A nanobody against a cupin domain

An arginine on a loop of a cupin domain from Enterobacterales offers a long, positively charged side chain to an approaching binder. A stretch of strand and a glutamate follow it in the chain, and a 124-residue nanobody is modelled against this site. All structures and binding outcomes here are computed, and experiments might tell a different story.

The target sequence is: MLSSAPADSRRDIYTVVAQPGRDRISEPHMHGVSEHIIIMSGRALVGPLDNPVELQVGDYIHYPGDEPHIMRALEPNTMAVMVIDKQN

The starting nanobody is: QVQLVESGGGLVQTGDSLRLSCAASGRTFSIDVMGWFRQAPGKERELVAAIMWASGWAYYADFAKGRFTISRDNAKNMLYLRMSSLKPEDTAVYYCAASLPSYIDTSGEDWNYWGQGTQVTVSS

Structure prediction before any mutation:
Amino acid sequence: MLSSAPADSRRDIYTVVAQPGRDRISEPHMHGVSEHIIIMSGRALVGPLDNPVELQVGDYIHYPGDEPHIMRALEPNTMAVMVIDKQN
Amino acid sequence: QVQLVESGGGLVQTGDSLRLSCAASGRTFSIDVMGWFRQAPGKERELVAAIMWASGWAYYADFAKGRFTISRDNAKNMLYLRMSSLKPEDTAVYYCAASLPSYIDTSGEDWNYWGQGTQVTVSS
């Protein structure tokens, strides 16, 4: 009946609010980590630092977290949900 | 509850090198990112370089790549910036900063602690 001794949380979920002119740059995560971003309001450039993609409300991106990455808001008070998925 | 004290600024000539230091004290165990910002008169504060405290991964502004090196000594709670090939446009007040969140905010708005700054003046 013990079910979850090996079941660490493998998934962290965040809300992020971003503003134009305030880029958020993150180091590469460990291998096997991926990030998922869903835009809830506004617009942003999101993804690998060298090749981010523009997203708007309802858009989703998934990328491996093993490269440096950026979030750059294109509108004030851009909000996103970020999921960091860690594979053991 | 974190105090940051910069040192190493001064007057130098174009082409010179200079090393800035920042001593961190107080409740430093929660700091995830440290970095250097600069502000020239009449200009906005700008990120120079940042380093993730645990991993040592570093990010540099474009103007700093190839000329500046950020480093840290976790055991001594020291942050460093080695600046080489200095130019008059590098003249500014340089600030040590520390951030509790584990991302680099290029604007400085999300950084929690700041030093008082050290002047670097590069003459032609």

Residues are numbered sequentially along each chain, without an antibody numbering scheme. At the outset, the nanobody's CDR3 loop lies along target residues Arg22 to Ile25, while CDR2 covers Ile25 to Pro28 and reaches Leu49 and Pro68. Every replacement is in the nanobody, and each mutant is built from and compared with the reference, the best design so far, beginning with the starting sequence.

What is the verdict on D110I: is predicted binding tighter, looser or the same? Tighter. Asp110 in CDR3 forms a salt bridge with the target's Arg22, whereas the uncharged isoleucine only grazes it. Losing a favorable charge pair does not explain a gain, so the cause is unclear. This mutant becomes the reference.

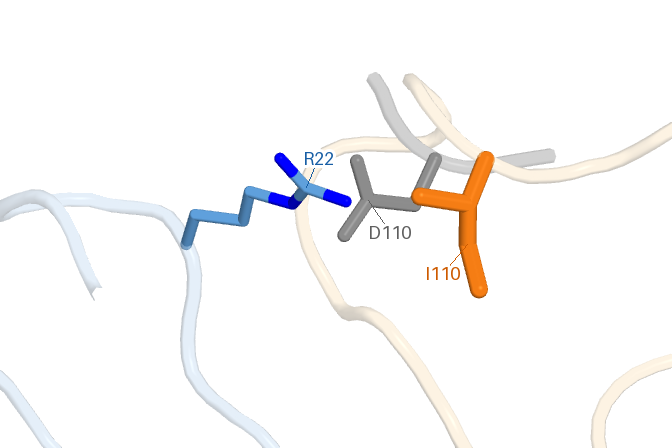
D110I is shown beside the target's Arg22, with the old side chain in gray, the new one in orange and target residues in blue. These views use one predicted model apiece and draw its polar contacts as dashes; the text goes by what most predictions agree on, which may be fewer bonds.

Is S55P predicted to enhance binding? No, it reduces it sharply. Ser55 in CDR2 makes a hydrogen bond to the target's Glu27, and with proline there the nanobody finds no reliable placement. Proline has no hydroxyl to offer and also constrains the backbone, either of which could be responsible. Serine stays.

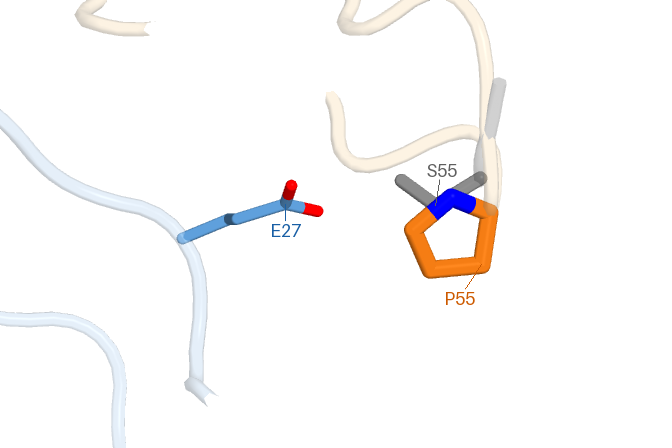
S55P is shown near the target's Glu27, with the mutant laid onto the earlier design's pose.

True or false: D105V changes predicted binding very little. False; it deteriorates greatly. Asp105 in CDR3, which began in a salt bridge with the target's Arg22, only brushes Arg22 and Asp23 in the present reference. Yet the valine mutant has no dependable binding geometry. Such light contacts hardly account for this, and valine's branching next to the backbone may disturb the loop. The replacement is dropped.

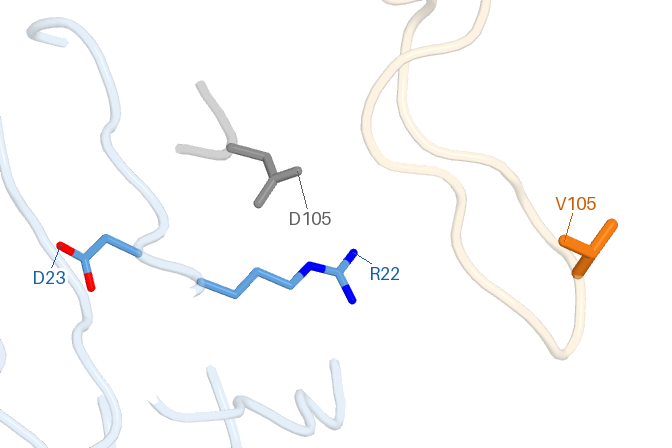
D105V is shown with the target's Arg22 and Asp23, the mutant overlaid on the earlier design's pose.

How does S55A stack up against the reference in predicted binding? Far behind it. Alanine is serine without the hydroxyl, so it cannot supply the side-chain hydrogen bond to the target's Glu27, and the mutant's placement is uncertain. Since alanine adds neither bulk nor a ring, the missing hydroxyl is the likely cause. The reference stands.

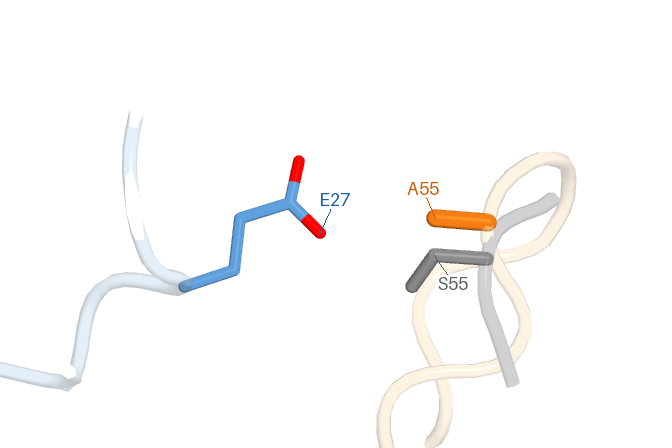
S55A is shown next to the target's Glu27.

Is D32K neutral for predicted binding? No, it is beneficial. Position 32 lies in CDR1, and neither aspartate nor lysine keeps a steady contact with the target. The charge reversal might act at a distance or on the nanobody's own loops, but the contacts give no answer. Lys32 joins Ile110 in the reference.

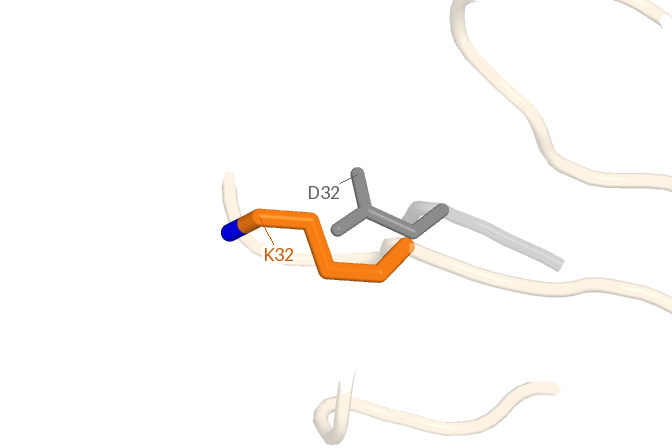
D32K is shown with no target residue close enough to draw.

Does S55F make modelled binding tighter, looser or the same? Much looser. The serine's hydrogen bond to the target's Glu27 is given up for a large nonpolar ring, and no convincing complex results. Phenylalanine is a poor partner for a carboxylate, so added surface apparently cannot stand in for the polar contact. It is set aside.

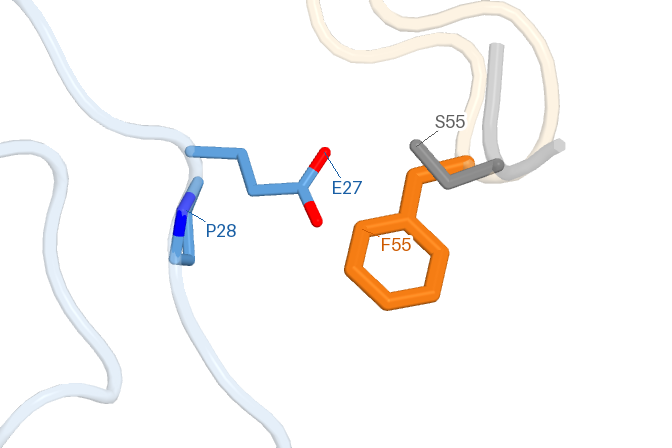
S55F is shown with the target's Glu27 and Pro28.

Are S30T, D105S and I110D together predicted to enhance binding? Yes, they are. Position 30 in CDR1 has no lasting target contact as serine or threonine. Ser105 skims the target's Asp23, where aspartate skimmed both Arg22 and Asp23. Ile110 has by now no steady contact, and restoring aspartate brings back the salt bridge to Arg22, although the nanobody's Glu109 stops packing against that arginine.

The bridge may help, as may removing a negative charge near Asp23, but no one replacement can take the credit. Position 110 has now gone in both directions within improved mutants, so its value may depend on its neighbors. All three replacements are carried forward, along with Lys32.

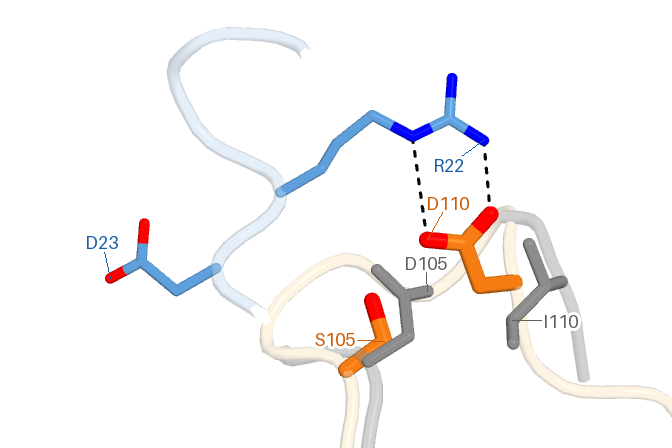
D105S and I110D are shown with the target's Arg22 and Asp23.

True or false: S55Y leaves predicted binding nearly unchanged. False; it falls a long way. Tyrosine rests against the target's Glu27 but does not reproduce the serine's hydrogen bond. Its hydroxyl sits at the far end of a ring, which suggests that the position needs a donor close to the backbone. Ser55 is retained.

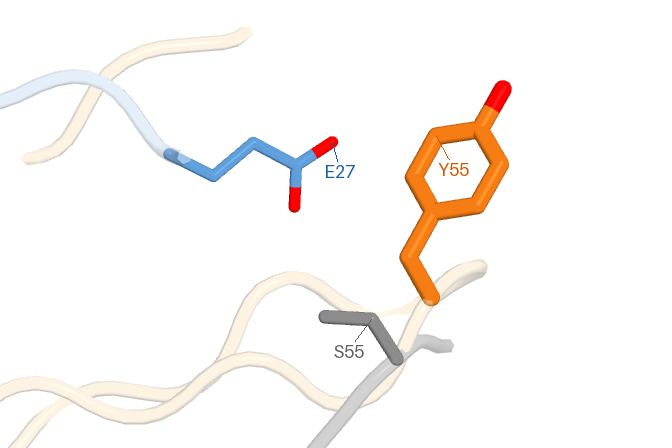
S55Y is shown beside the target's Glu27.

Where does Y59F stand against the reference in computed binding? Roughly level. Tyr59 in CDR2 packs against the target's Ile25 and Leu49, and phenylalanine does the same. Both partners are hydrophobic, so the ring seems to do the work while the hydroxyl adds little. With no clear gain, the reference keeps tyrosine.

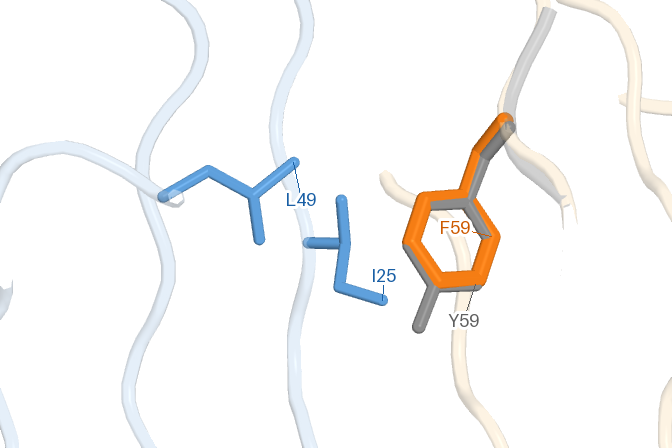
Y59F is shown with the target's Ile25 and Leu49.

Is Y103R a neutral change as far as predicted binding goes? No, it is detrimental. Tyr103 in CDR3 lies against the target's Arg24, a pairing that suits an aromatic ring. Arginine preserves the packing but brings its own positive charge close to that of Arg24, and repulsion plausibly explains the loss. Tyrosine remains.

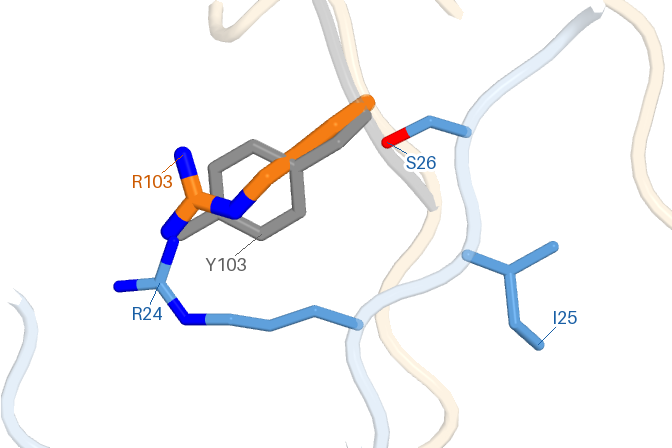
Y103R is shown with the target's Arg24, Ile25 and Ser26.

What is the predicted verdict on T106H: tighter, looser or the same? Far looser. Thr106 in CDR3 packs on the target's Asp23, pairs with it backbone to backbone, and makes a further hydrogen bond to its main chain. The histidine mutant settles into no trustworthy arrangement. A bulky ring probably cannot fit where the two chains run so close, and threonine is kept.

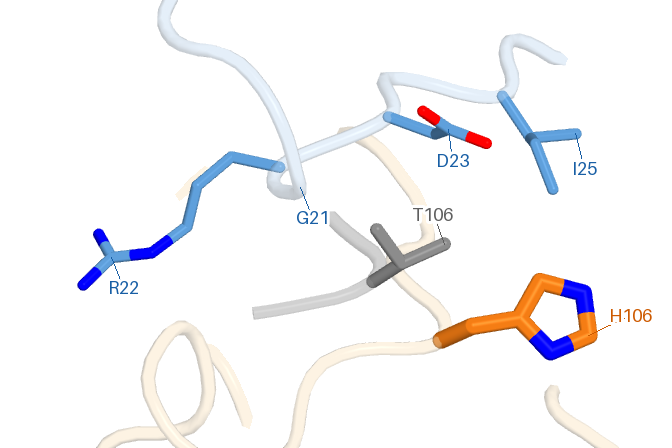
T106H is shown with the target's Gly21, Arg22, Asp23 and Ile25.

Does the combination of T30S, K32I and S105D enhance modelled binding? No, it reduces it. Neither CDR1 position holds a target contact before or after. Position 105 trades a glancing contact with the target's Asp23 for a salt bridge to Arg22, while the nanobody's Ile104 gains packing on Ile25 and its Glu109 on Arg22.

These added contacts do not explain the decline. Giving up Lys32, which helped when introduced alone, could contribute, but the three effects cannot be separated. None of the replacements is adopted.

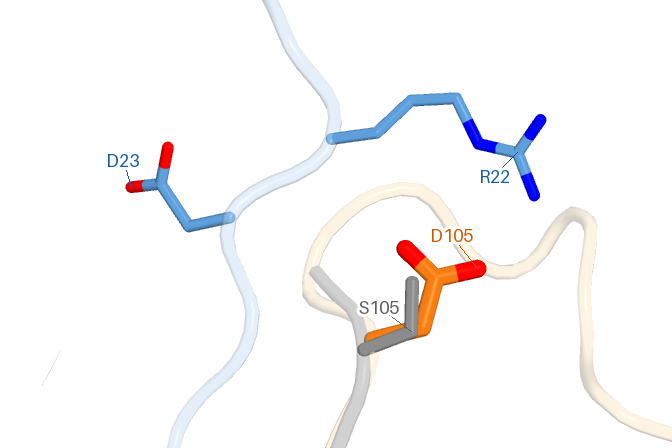
S105D is shown with the target's Arg22 and Asp23.

True or false: on the current reference, S55A makes little difference to predicted binding. False; it again deteriorates badly. This time alanine is placed in faint contact with the target's Glu27, without the serine's hydrogen bond. A large loss in two backgrounds strengthens the inference that the hydroxyl matters, and the reference is unchanged.

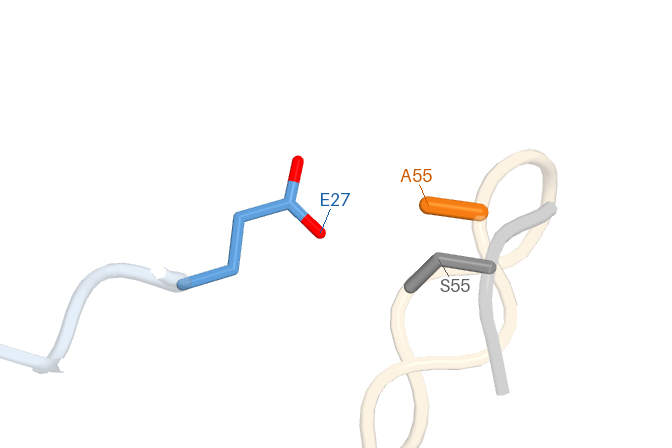
S55A, made in the current reference, is shown near the target's Glu27.

How does S105A compare with the reference in expected binding? About even. Serine and alanine at this CDR3 position both touch the target's Asp23 only lightly. Unlike the hydroxyl of Ser55, this one appears dispensable, and a small unbranched side chain seems sufficient. Ser105 stays in place.

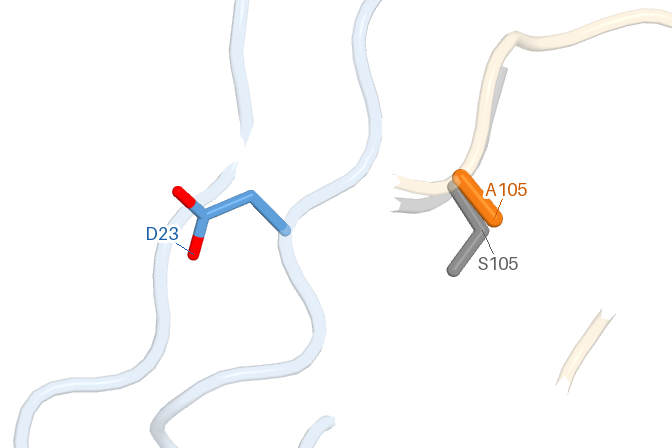
S105A is shown beside the target's Asp23.

Are S55D, W57I and T106Q, taken together, neutral for predicted binding? No, they are severely detrimental. In the reference, Ser55 hydrogen-bonds to the target's Glu27, Trp57 in CDR2 covers Ile25, Glu27, Pro28 and Pro68, and Thr106 holds the backbone of Asp23. The mutant cannot be placed with confidence. Aspartate may repel Glu27, isoleucine offers less surface than tryptophan, and glutamine may be too long, but their shares are unknown. All three are discarded.

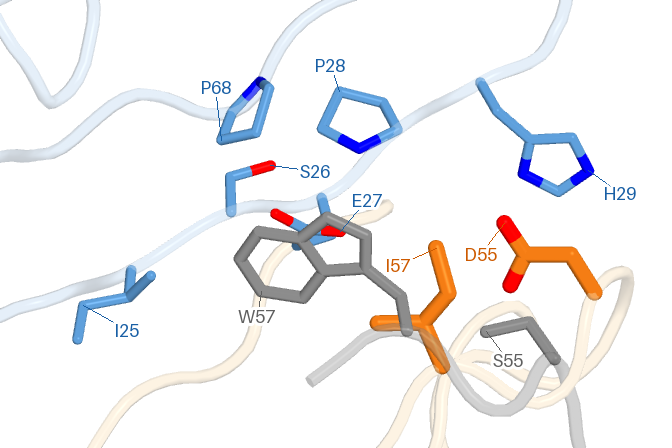
W57I and S55D are shown with the target's Ile25, Ser26, Glu27, Pro28, His29 and Pro68.

With W57R, is computed binding tighter, looser or the same? Much looser. Tryptophan spreads a flat ring system over the target's Ile25, Glu27, Pro28 and Pro68, while the arginine mutant has no well-defined position on the target. Arginine could in principle pair with Glu27, but this largely nonpolar patch appears to need the broad, rigid ring. Trp57 is preserved.

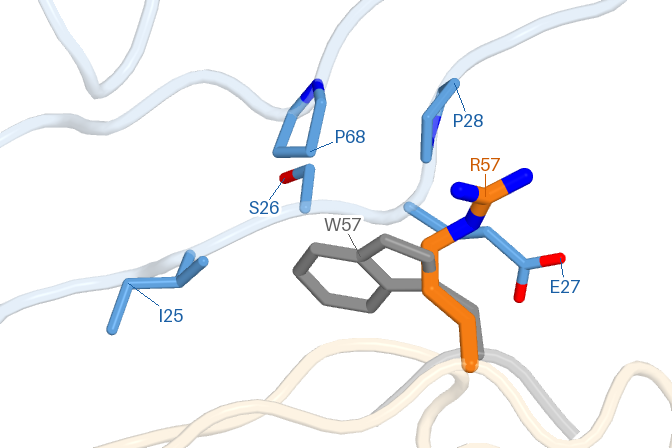
W57R is shown with the target's Ile25, Ser26, Glu27, Pro28 and Pro68.

Is P101L expected to enhance binding? Yes, it is. Neither proline nor leucine at this CDR3 position stays in contact with the target. Removing proline's backbone constraint might let the loop settle better, though the contacts cannot confirm it. Leu101 enters the reference.

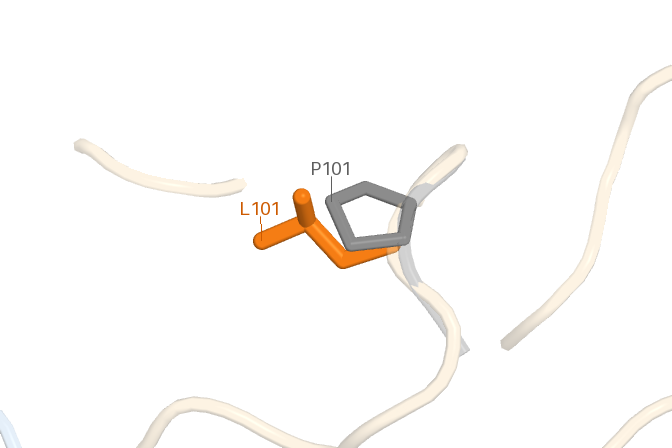
P101L is shown with no target residue near enough to appear.

This mutant is the best overall. It differs from the start by S30T, D32K, P101L and D105S, with Asp110 restored. Its predicted binding is far better than that of the starting design, though the modelled interface is only moderately certain.

Its sequence is: QVQLVESGGGLVQTGDSLRLSCAASGRTFTIKVMGWFRQAPGKERELVAAIMWASGWAYYADFAKGRFTISRDNAKNMLYLRMSSLKPEDTAVYYCAASLLSYISTSGEDWNYWGQGTQVTVSS

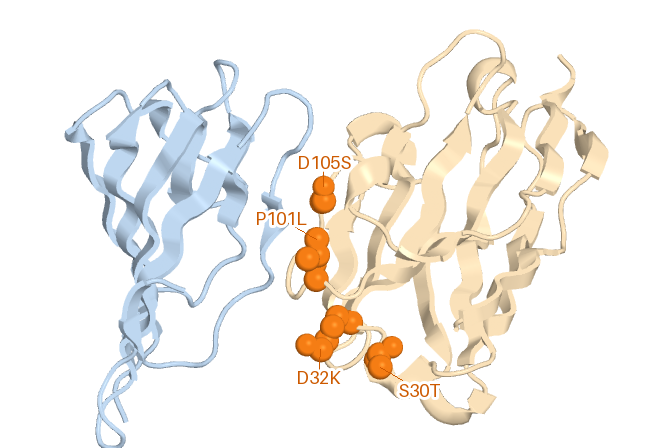
The whole final complex is shown with the target in pale blue, the nanobody in pale orange and the side chains that differ from the start as orange spheres.

For this target, the predictions favor a CDR2 with serine at position 55 to hydrogen-bond to the target's Glu27, which the nanobody's Met52 also packs against. They favor tryptophan at 57 over Ile25, Pro28 and Pro68, and tyrosine or phenylalanine at 59 against Ile25 and Leu49. In CDR3, they favor tyrosine at 103 beside the target's Arg24, serine or alanine at 105, and threonine at 106 to bond with the backbones of Gly21 and Asp23. The nanobody's Ile104 adds a backbone bond to Ile25. Its Glu109 and Asp110 both end in salt bridges with the target's Arg22, although the bridge from 110 is not always needed.

Away from the contacts, the predictions favor Lys32 and Leu101 in the nanobody, for reasons that remain unclear. They argue against losing the short hydroxyl at 55, putting arginine at 57 or 103, valine at 105 or histidine at 106, and assuming that an extra salt bridge makes a better design.